Engineer: The target is a putative pre-16S rRNA nuclease from the Parcubacteria group.

Target sequence: MRILGIDYGSKRIGLAISDEEGLLAFPYLTLETEQLKKERYNLLKEICKKESVEKIVIGLPISFSGKEEQQARDTRGFAQDLKEALNLPVEFENEVLTTELAKRHFKGMGYKHVKVKLDASAAAIILQSYLDKKR

Starting minibinder: SLMLLIILYIRVQKLKKRVKKGKKVPPDTLRMMFEHLALSLTPEETEEAANVMKTASSKEIIEYREKMIEKKIKEELQ

Here is the predicted structure of the unmutated complex.
Amino acid sequence: MRILGIDYGSKRIGLAISDEEGLLAFPYLTLETEQLKKERYNLLKEICKKESVEKIVIGLPISFSGKEEQQARDTRGFAQDLKEALNLPVEFENEVLTTELAKRHFKGMGYKHVKVKLDASAAAIILQSYLDKKR
Amino acid sequence: SLMLLIILYIRVQKLKKRVKKGKKVPPDTLRMMFEHLALSLTPEETEEAANVMKTASSKEIIEYREKMIEKKIKEELQ
């Protein structure tokens, strides 16, 4: 089963993709959120068709603060929109520290301004965490 | 990019553990890993790596790719 991983953000969306057996996750692409919504998710539909994606996994931020609760609501809204647009199963992966660990890793290597490059890498970390649990 | 290479290195370590346990490495997994690795290779390195796939076992392919990824990481850190 080929699975697409998504790290949703208000400005950018990171994409990752698994192999056919769901063993490894790889960075795929970074998209602009507003542009994707304007085109009614057509680019994402094309990617899912081209790659034969059968399931989507979206990182869901978990927080004890109200700010992260709004991001979780936004992510759930996005997930519902995708489910309707793509007609594919959508599951959540709890994003506890996964994105933060990726950011710390890049900062430890001296890359303070790697925000755009992190989106697809963060999606790959999220998807791999999901795949590792399904074993 | 360096981040892609680090991700591929971690993926290679996972595949090495899988082979040690006697589990099969699916051909699609090896193909996808190569496609991502090739983004960081010269045309000459890509051809060499593709030729290794034609004759080597999965274990030999994984070991070859580990060495190639390590080389590319060292080049990026210079």
């Amino acid at each position: 089963m080929r699975i697409l991983g998504i790290d949703y953000g208000s400005k950018r969306i990171g994409l990752a993709i698994s192999d056919e057996e769901g063993l490894l996750a790889f960075p795929y692409l970074t998209l602009e959120t507003e542009q994707l919504k304007k085109e009614r998710y057509n680019l994402l539909k094309e990617i899912c068709k081209k790659e034969s994606v059968e399931k989507i996994v979206i990182g869901l931020p978990i927080s004890f603060s109200g700010k992260e609760e709004q991001q979780a609501r936004d992510t759930r809204g996005f997930a519902q929109d995708l489910k309707e647009a793509l007609n594919l199963p959508v599951e959540f992966e709890n994003e506890v520290l996964t994105t933060e660990l990726a950011k710390r890793h890049f900062k430890g290597m001296g890359y303070k301004h790697v925000k755009v490059k992190l989106d697809a890498s963060a999606a790959a970390i999220i998807l791999q965490s999901y795949l590792d649990k399904k074993r | 990019s360096l981040m892609l290479l680090i991700i591929l290195y971690i993926r290679v370590q996972k595949l090495k553990k899988r082979v040690k346990k006697g589990k099969k490495v699916p051909p699609d997994t090896l193909r996808m890993m190569f496609e991502h690795l090739a983004l960081s290779l010269t045309p000459e390195e890509t051809e060499e790596a593709a030729n290794v796939m034609k004759t080597a076992s999965s274990k030999e392919i994984i070991e070859y790719r580990e060495k190639m990824i390590e080389k590319k990481i060292k080049e990026e850190l210079q």

Analyst: All structures and effects on binding here are computed from a model's view of the interface, not measured.

Engineer: What does I7Y do in the binder's first helix?

Analyst: It ranks worse. The isoleucine rests against target P27 and S121, whereas the tyrosine variant cannot be placed reliably. A large aromatic ring may not fit that space, and the starting design remains the parent sequence.

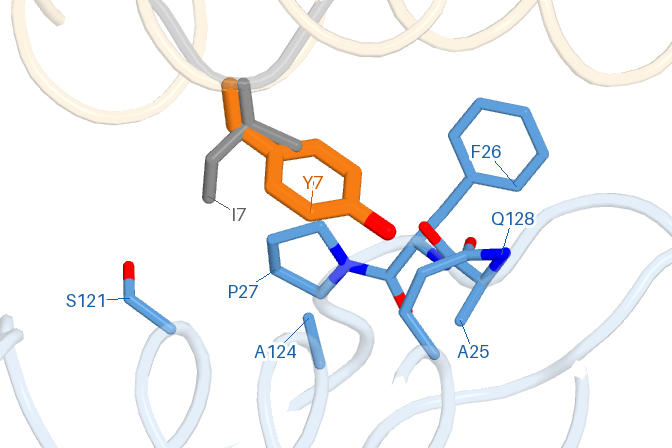
Binder I7Y is overlaid on the earlier pose, with the old side chain gray, the new one orange and target residues, including P27 and S121, blue. Throughout, dashed lines are the polar contacts of just the one model drawn; the text follows the consensus of the predictions, so the two can differ.

Engineer: And L15W, further along that helix?

Analyst: Predicted affinity decreases sharply. Binder L15 makes a nonpolar contact with target L24, and with tryptophan the binding arrangement becomes uncertain. The indole is probably a poor match for that leucine pairing.

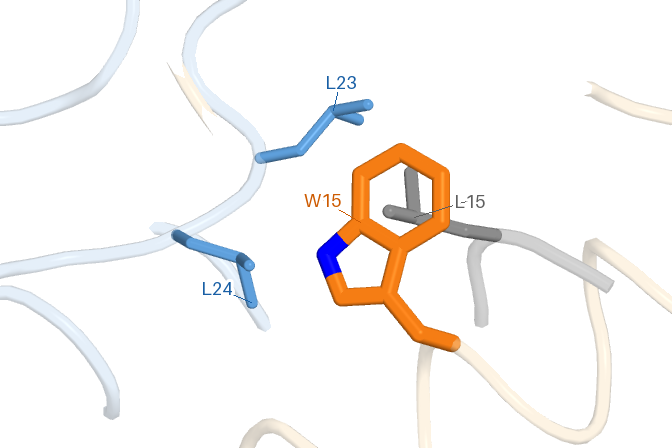
Binder L15W is shown beside target L23 and L24.

Engineer: How does D28K fare in helix 2?

Analyst: It underperforms badly in silico. Binder D28 forms a salt bridge with target R2 and a hydrogen bond to the backbone of target E20, despite lying near E20's negative charge. The variant has no dependable pose. Lysine would likely forfeit both bonds and repel the arginine.

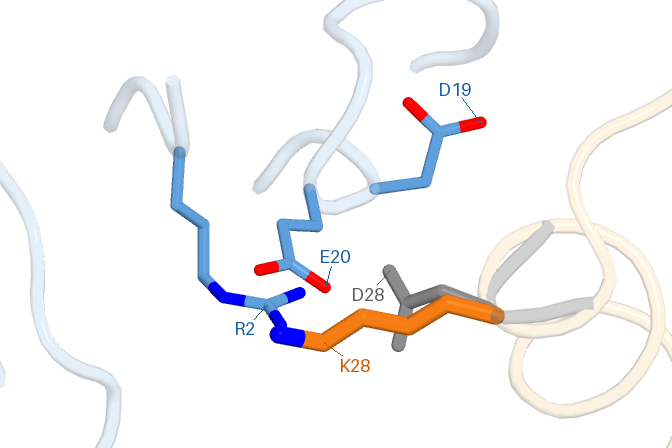
Binder D28K is laid onto the earlier pose near target R2, D19 and E20.

Engineer: What about I6L in helix 1?

Analyst: The modelled interface improves. Isoleucine touches target M109, while leucine lies against target F106, Y111 and V114. The two side chains are the same size, so moving the branch away from the backbone seems to give a better fit to this hydrophobic cluster. I6L joins the parent sequence.

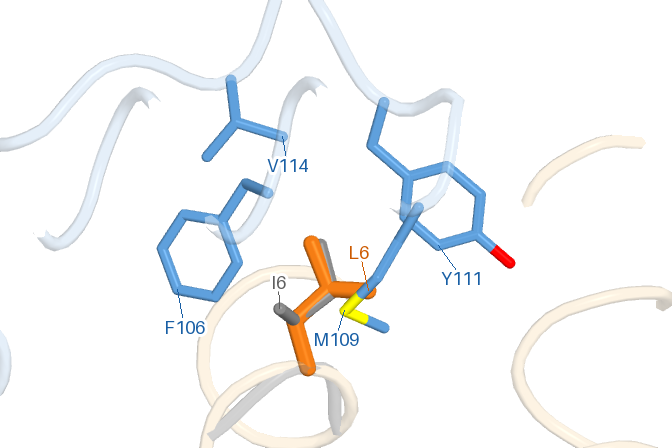
Binder I6L appears among target F106, M109, Y111 and V114, with the old binder laid onto the new pose.

Engineer: What happens with M32H in helix 2?

Analyst: That variant ranks far worse. Methionine stretches across target S18, D19 and F26, but with histidine no convincing complex emerges. A stiff, polar ring presumably cannot follow that surface as a flexible chain does.

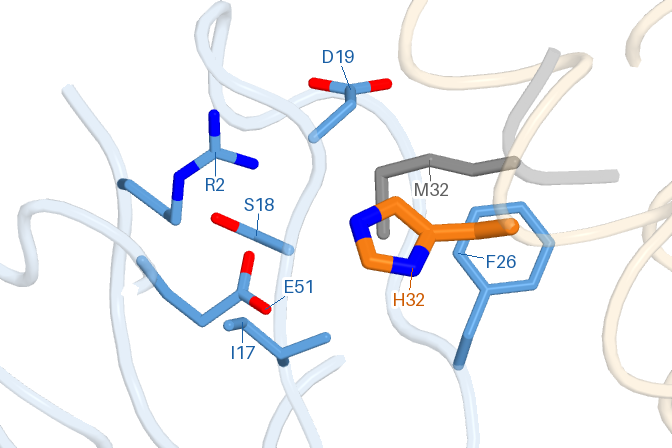
Binder M32H is drawn with nearby target residues, including S18, D19 and F26.

Engineer: Back in helix 1, what does L15F give?

Analyst: It is predicted to diminish binding greatly. Leucine meets target L24, while the phenylalanine variant has no trustworthy placement. As with tryptophan, being hydrophobic is apparently not enough.

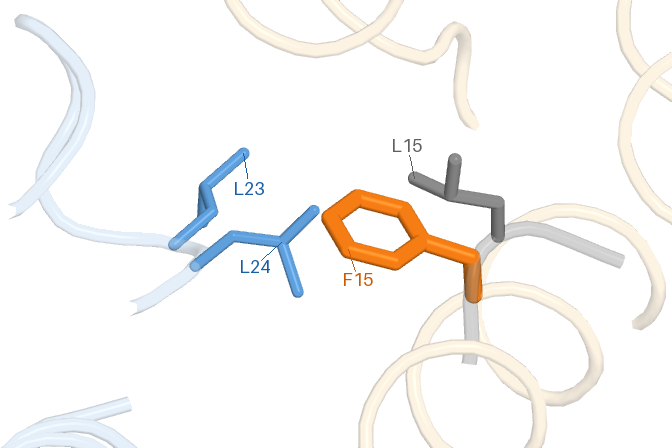
Target L23 and L24 accompany the binder swap L15F.

Engineer: And L15V at the same position?

Analyst: It also ranks far worse, and its pose is unresolved. Valine may fall short of target L24. Since both larger and smaller side chains lose, the likely requirement is leucine's particular length and shape.

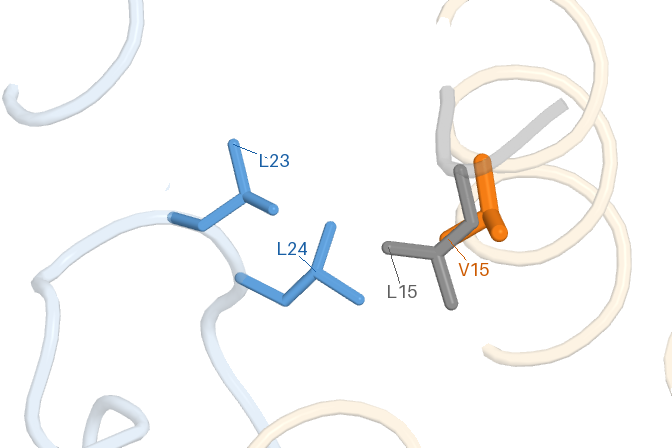
Binder L15V is viewed next to target L23 and L24.

Engineer: How about I73V in helix 4?

Analyst: The modelled interface deteriorates severely. Binder I73 leans on target Y111, and the valine variant cannot be docked with confidence. Shortening the side chain could loosen that packing, though the contact alone hardly explains so large a drop.

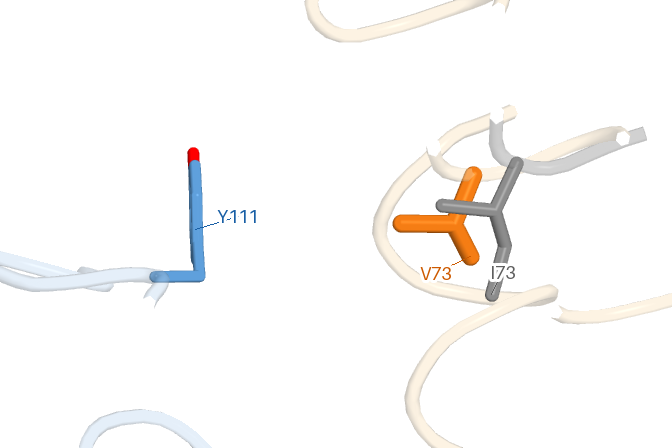
Binder I73V is shown with target Y111.

Engineer: What comes of Y9K in helix 1?

Analyst: Predicted affinity increases. Lysine keeps the tyrosine's contact with target M109 and adds a hydrogen bond to target Y111. Its carbon chain can lie along the methionine while its amine reaches a polar partner, which may account for the gain. The parent sequence now carries I6L and Y9K.

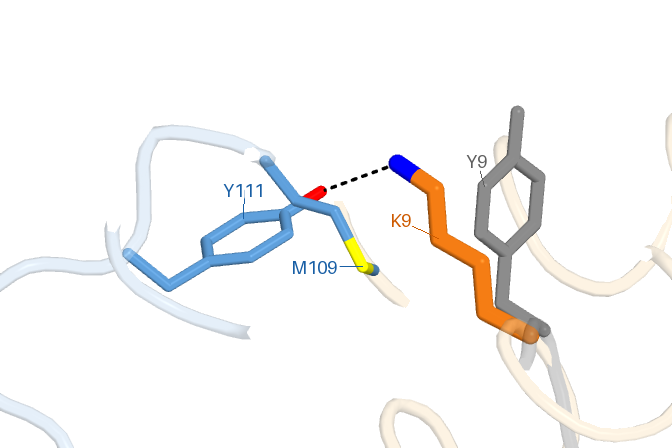
Binder Y9K appears alongside target M109 and Y111.

Engineer: And I62V in helix 4?

Analyst: It ranks about the same. Neither side chain touches the target consistently, which fits the lack of effect. The parent sequence keeps isoleucine.

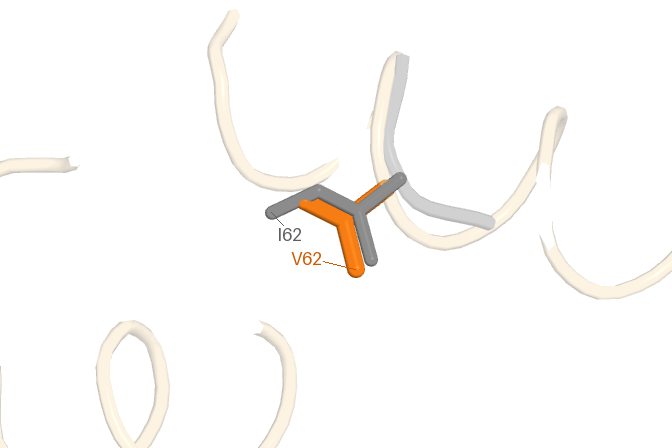
Binder I62V is shown with no target residue close enough to draw.

Engineer: What does R11H do in helix 1?

Analyst: It outperforms the parent sequence in silico. Arginine contacts target L24 and Q128, with hydrogen bonds to Q128 and the backbones of target A25 and A124. Histidine retains the L24 contact and the A25 bond, gives up the rest, and meets target F26.

Elsewhere, binder K14 gains contact with target Q128 and binder P26 with target L23, while binder L8 leaves target F26. A compact ring may suit this partly hydrophobic spot well enough to outweigh the lost hydrogen bonds. R11H is carried forward.

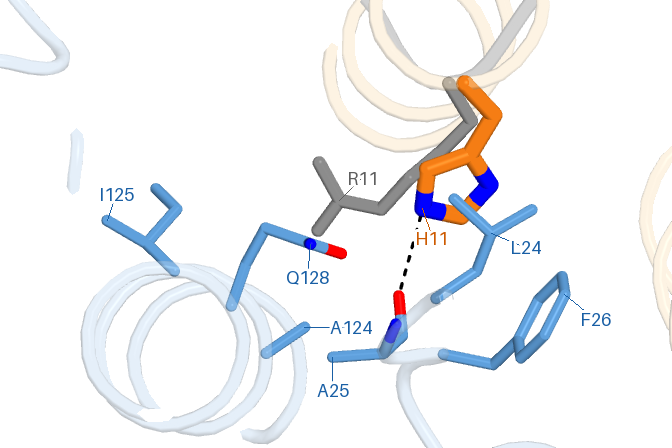
Binder R11H is drawn among target residues including L24, A25, F26 and Q128.

Engineer: How does K14R compare, a turn further along?

Analyst: Predicted affinity is essentially unchanged. Both residues touch target L24 and Q128 and form a salt bridge with target D132, so either long, positive side chain seems to serve. New contacts from binder L8 to target F26 and binder H11 to target Q128 bring no clear benefit. Lysine stays.

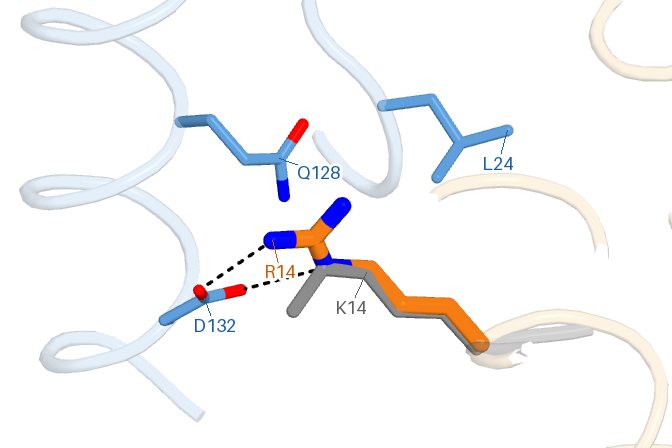
Binder K14R is shown near target L24, Q128 and D132.

Engineer: What about H36N in helix 2?

Analyst: The variant ranks level with the parent sequence. Asparagine still touches target F26 but lacks histidine's hydrogen bond to the backbone of target P27. Meanwhile, binder L8 reaches target F26 and binder H11 bonds to target Q128. These may compensate, or the lost bond may matter little. The swap is not kept.

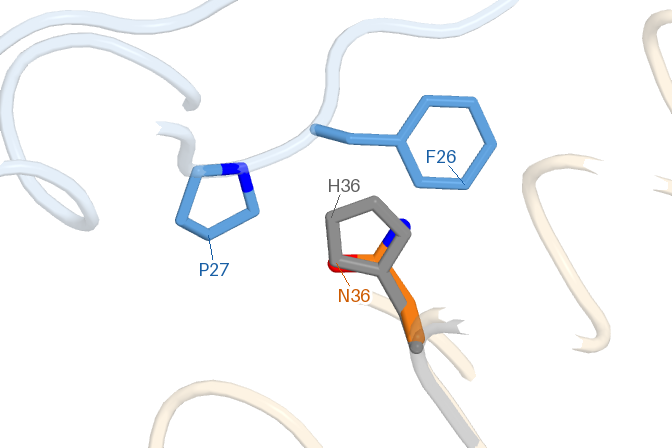
Target F26 and P27 are drawn beside binder H36N.

Engineer: And A56S, in a binder loop?

Analyst: The modelled interface holds steady. Neither alanine nor serine has a lasting target contact, so the hydroxyl probably has nothing to add. The parent sequence is unchanged.

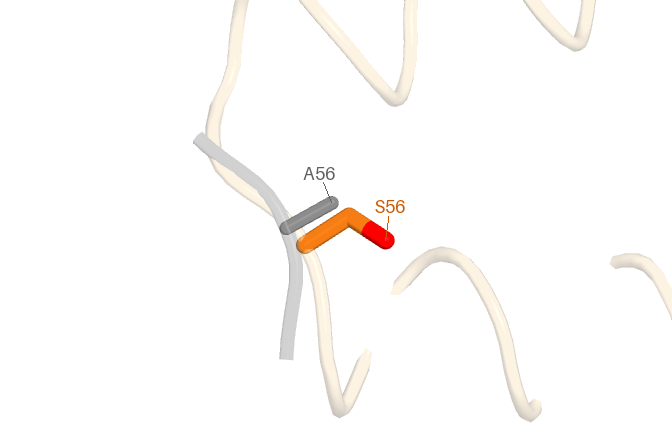
Binder A56S appears without target residues, as none lies near enough.

Engineer: What is the result of M33I in helix 2?

Analyst: It underperforms in silico. Methionine touches target F26, and isoleucine touches both that residue and target L24. Binder L8 also gains target F26, and binder I10 gains target M109, but binder K14 loses its packing against target L24 and Q128. The branched side chain may shift how helix 1 sits, at a cost the new contacts do not repay.

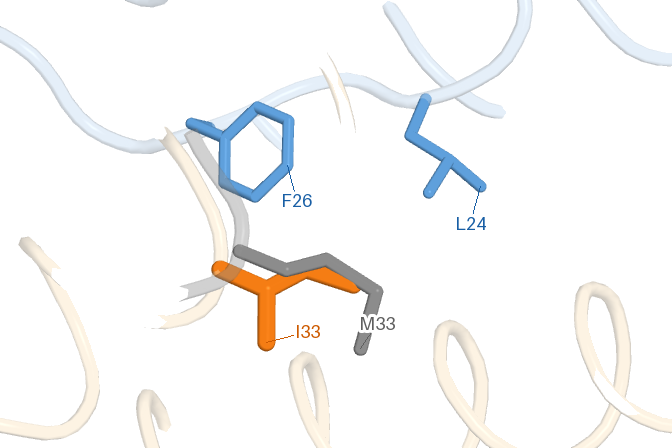
Binder M33I is pictured with target L24 and F26.

Engineer: Returning to helix 1, how does I7S do?

Analyst: Predicted affinity decreases steeply. In the current parent sequence, I7 sits against target S121, while serine makes no persistent contact. Together with the tyrosine result, this suggests a space suited to a medium-sized nonpolar side chain.

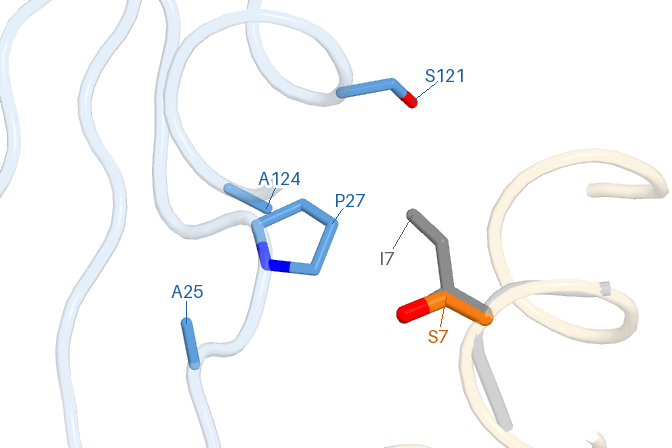
Binder I7S is shown with target A25, P27, S121 and A124.

Engineer: And T29Y in helix 2?

Analyst: It ranks much worse. Threonine hydrogen-bonds to target D19 and nestles against it and target L24. With tyrosine, the binder's position is uncertain. Tyrosine also has a hydroxyl, but at the end of a bulky ring it is probably too far out to make the same bond.

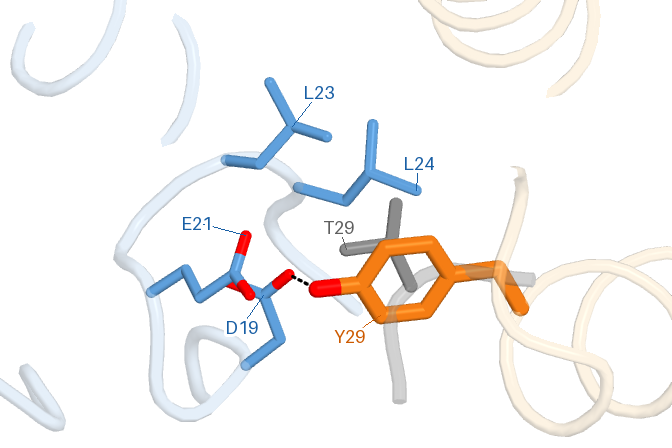
Binder T29Y appears near target D19, E21, L23 and L24.

Engineer: What does M3T do at the start of helix 1?

Analyst: It performs about equally in silico. Methionine contacts target F106, V114, V116 and S121, whereas threonine instead hydrogen-bonds to the backbone of target K115. The polar bond may offset the lost packing. Methionine stays in the parent sequence.

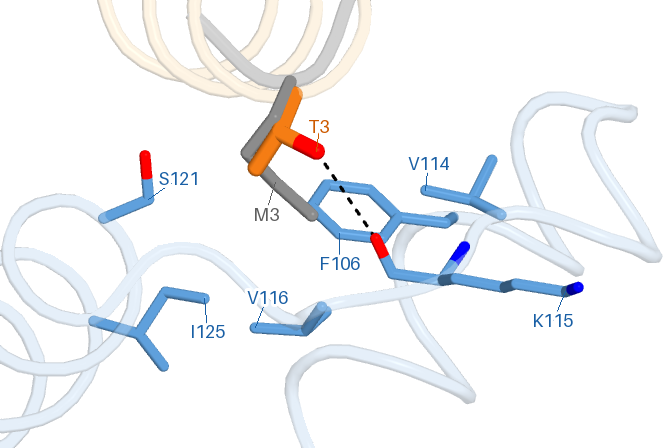
Binder M3T is drawn with target residues including F106, V114, K115 and V116.

Engineer: How about M32Y in helix 2?

Analyst: The modelled interface deteriorates greatly. Tyrosine keeps methionine's contact with target F26 but trades target S18 and D19 for R2 and I17. It also hydrogen-bonds to target R2 and E51, and binder I7 picks up target I125. These contacts do not readily explain the loss, although the histidine result likewise suggests that a rigid ring fits poorly here.

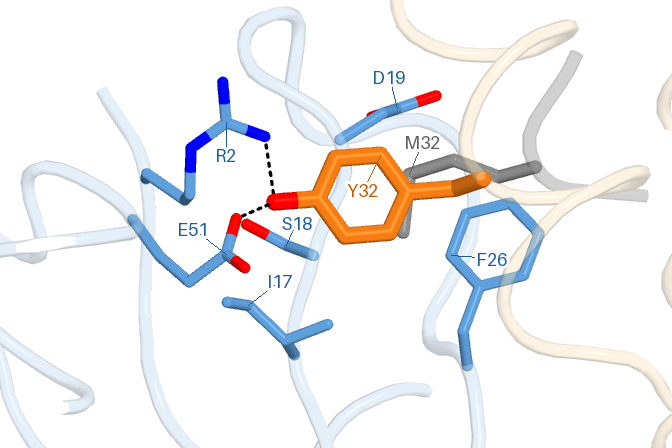
Binder M32Y is shown among target R2, I17, S18, D19, F26 and E51.

Engineer: Which design comes out best overall?

Analyst: The one carrying I6L, Y9K and R11H, all in helix 1. It ranks far better than the start, and its interface is predicted with confidence.

Final sequence: SLMLLLILKIHVQKLKKRVKKGKKVPPDTLRMMFEHLALSLTPEETEEAANVMKTASSKEIIEYREKMIEKKIKEELQ

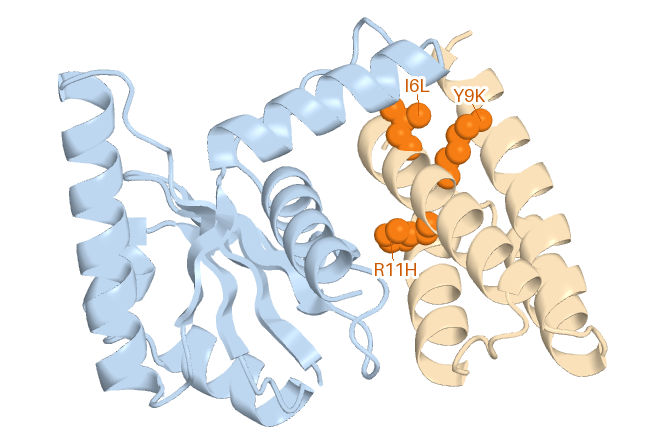
The whole final complex shows the target in pale blue and the binder in pale orange, with I6L, Y9K and R11H as orange spheres.

Engineer: So what does this target want from a binder?

Analyst: The predictions favor closely fitted side chains on two patches. Around target D19, L24 and F26, they prefer a compact ring that can bond to the backbone at binder H11, leucine at 15, a small hydroxyl-bearing residue at T29, and flexible methionines at 32 and 33. Around target F106, M109 and Y111, they prefer leucine at binder position 6, isoleucine at 73 and lysine at 9, although that lysine's hydrogen bond is absent from the final model.

Binder I7 supplies a medium-sized nonpolar contact with target S121. The favored charges are negative at binder 28, facing target R2, and positive at binder 14, facing target D132. Binder positions 3, 36, 56 and 62 tolerate the swaps tried.

The predictions argue against the aromatic replacements at binder positions 7, 15, 29 and 32, smaller side chains at 7, 15 and 73, isoleucine at 33, and charge reversal at 28. On this surface, they appear to reward matching shape more than extra contacts.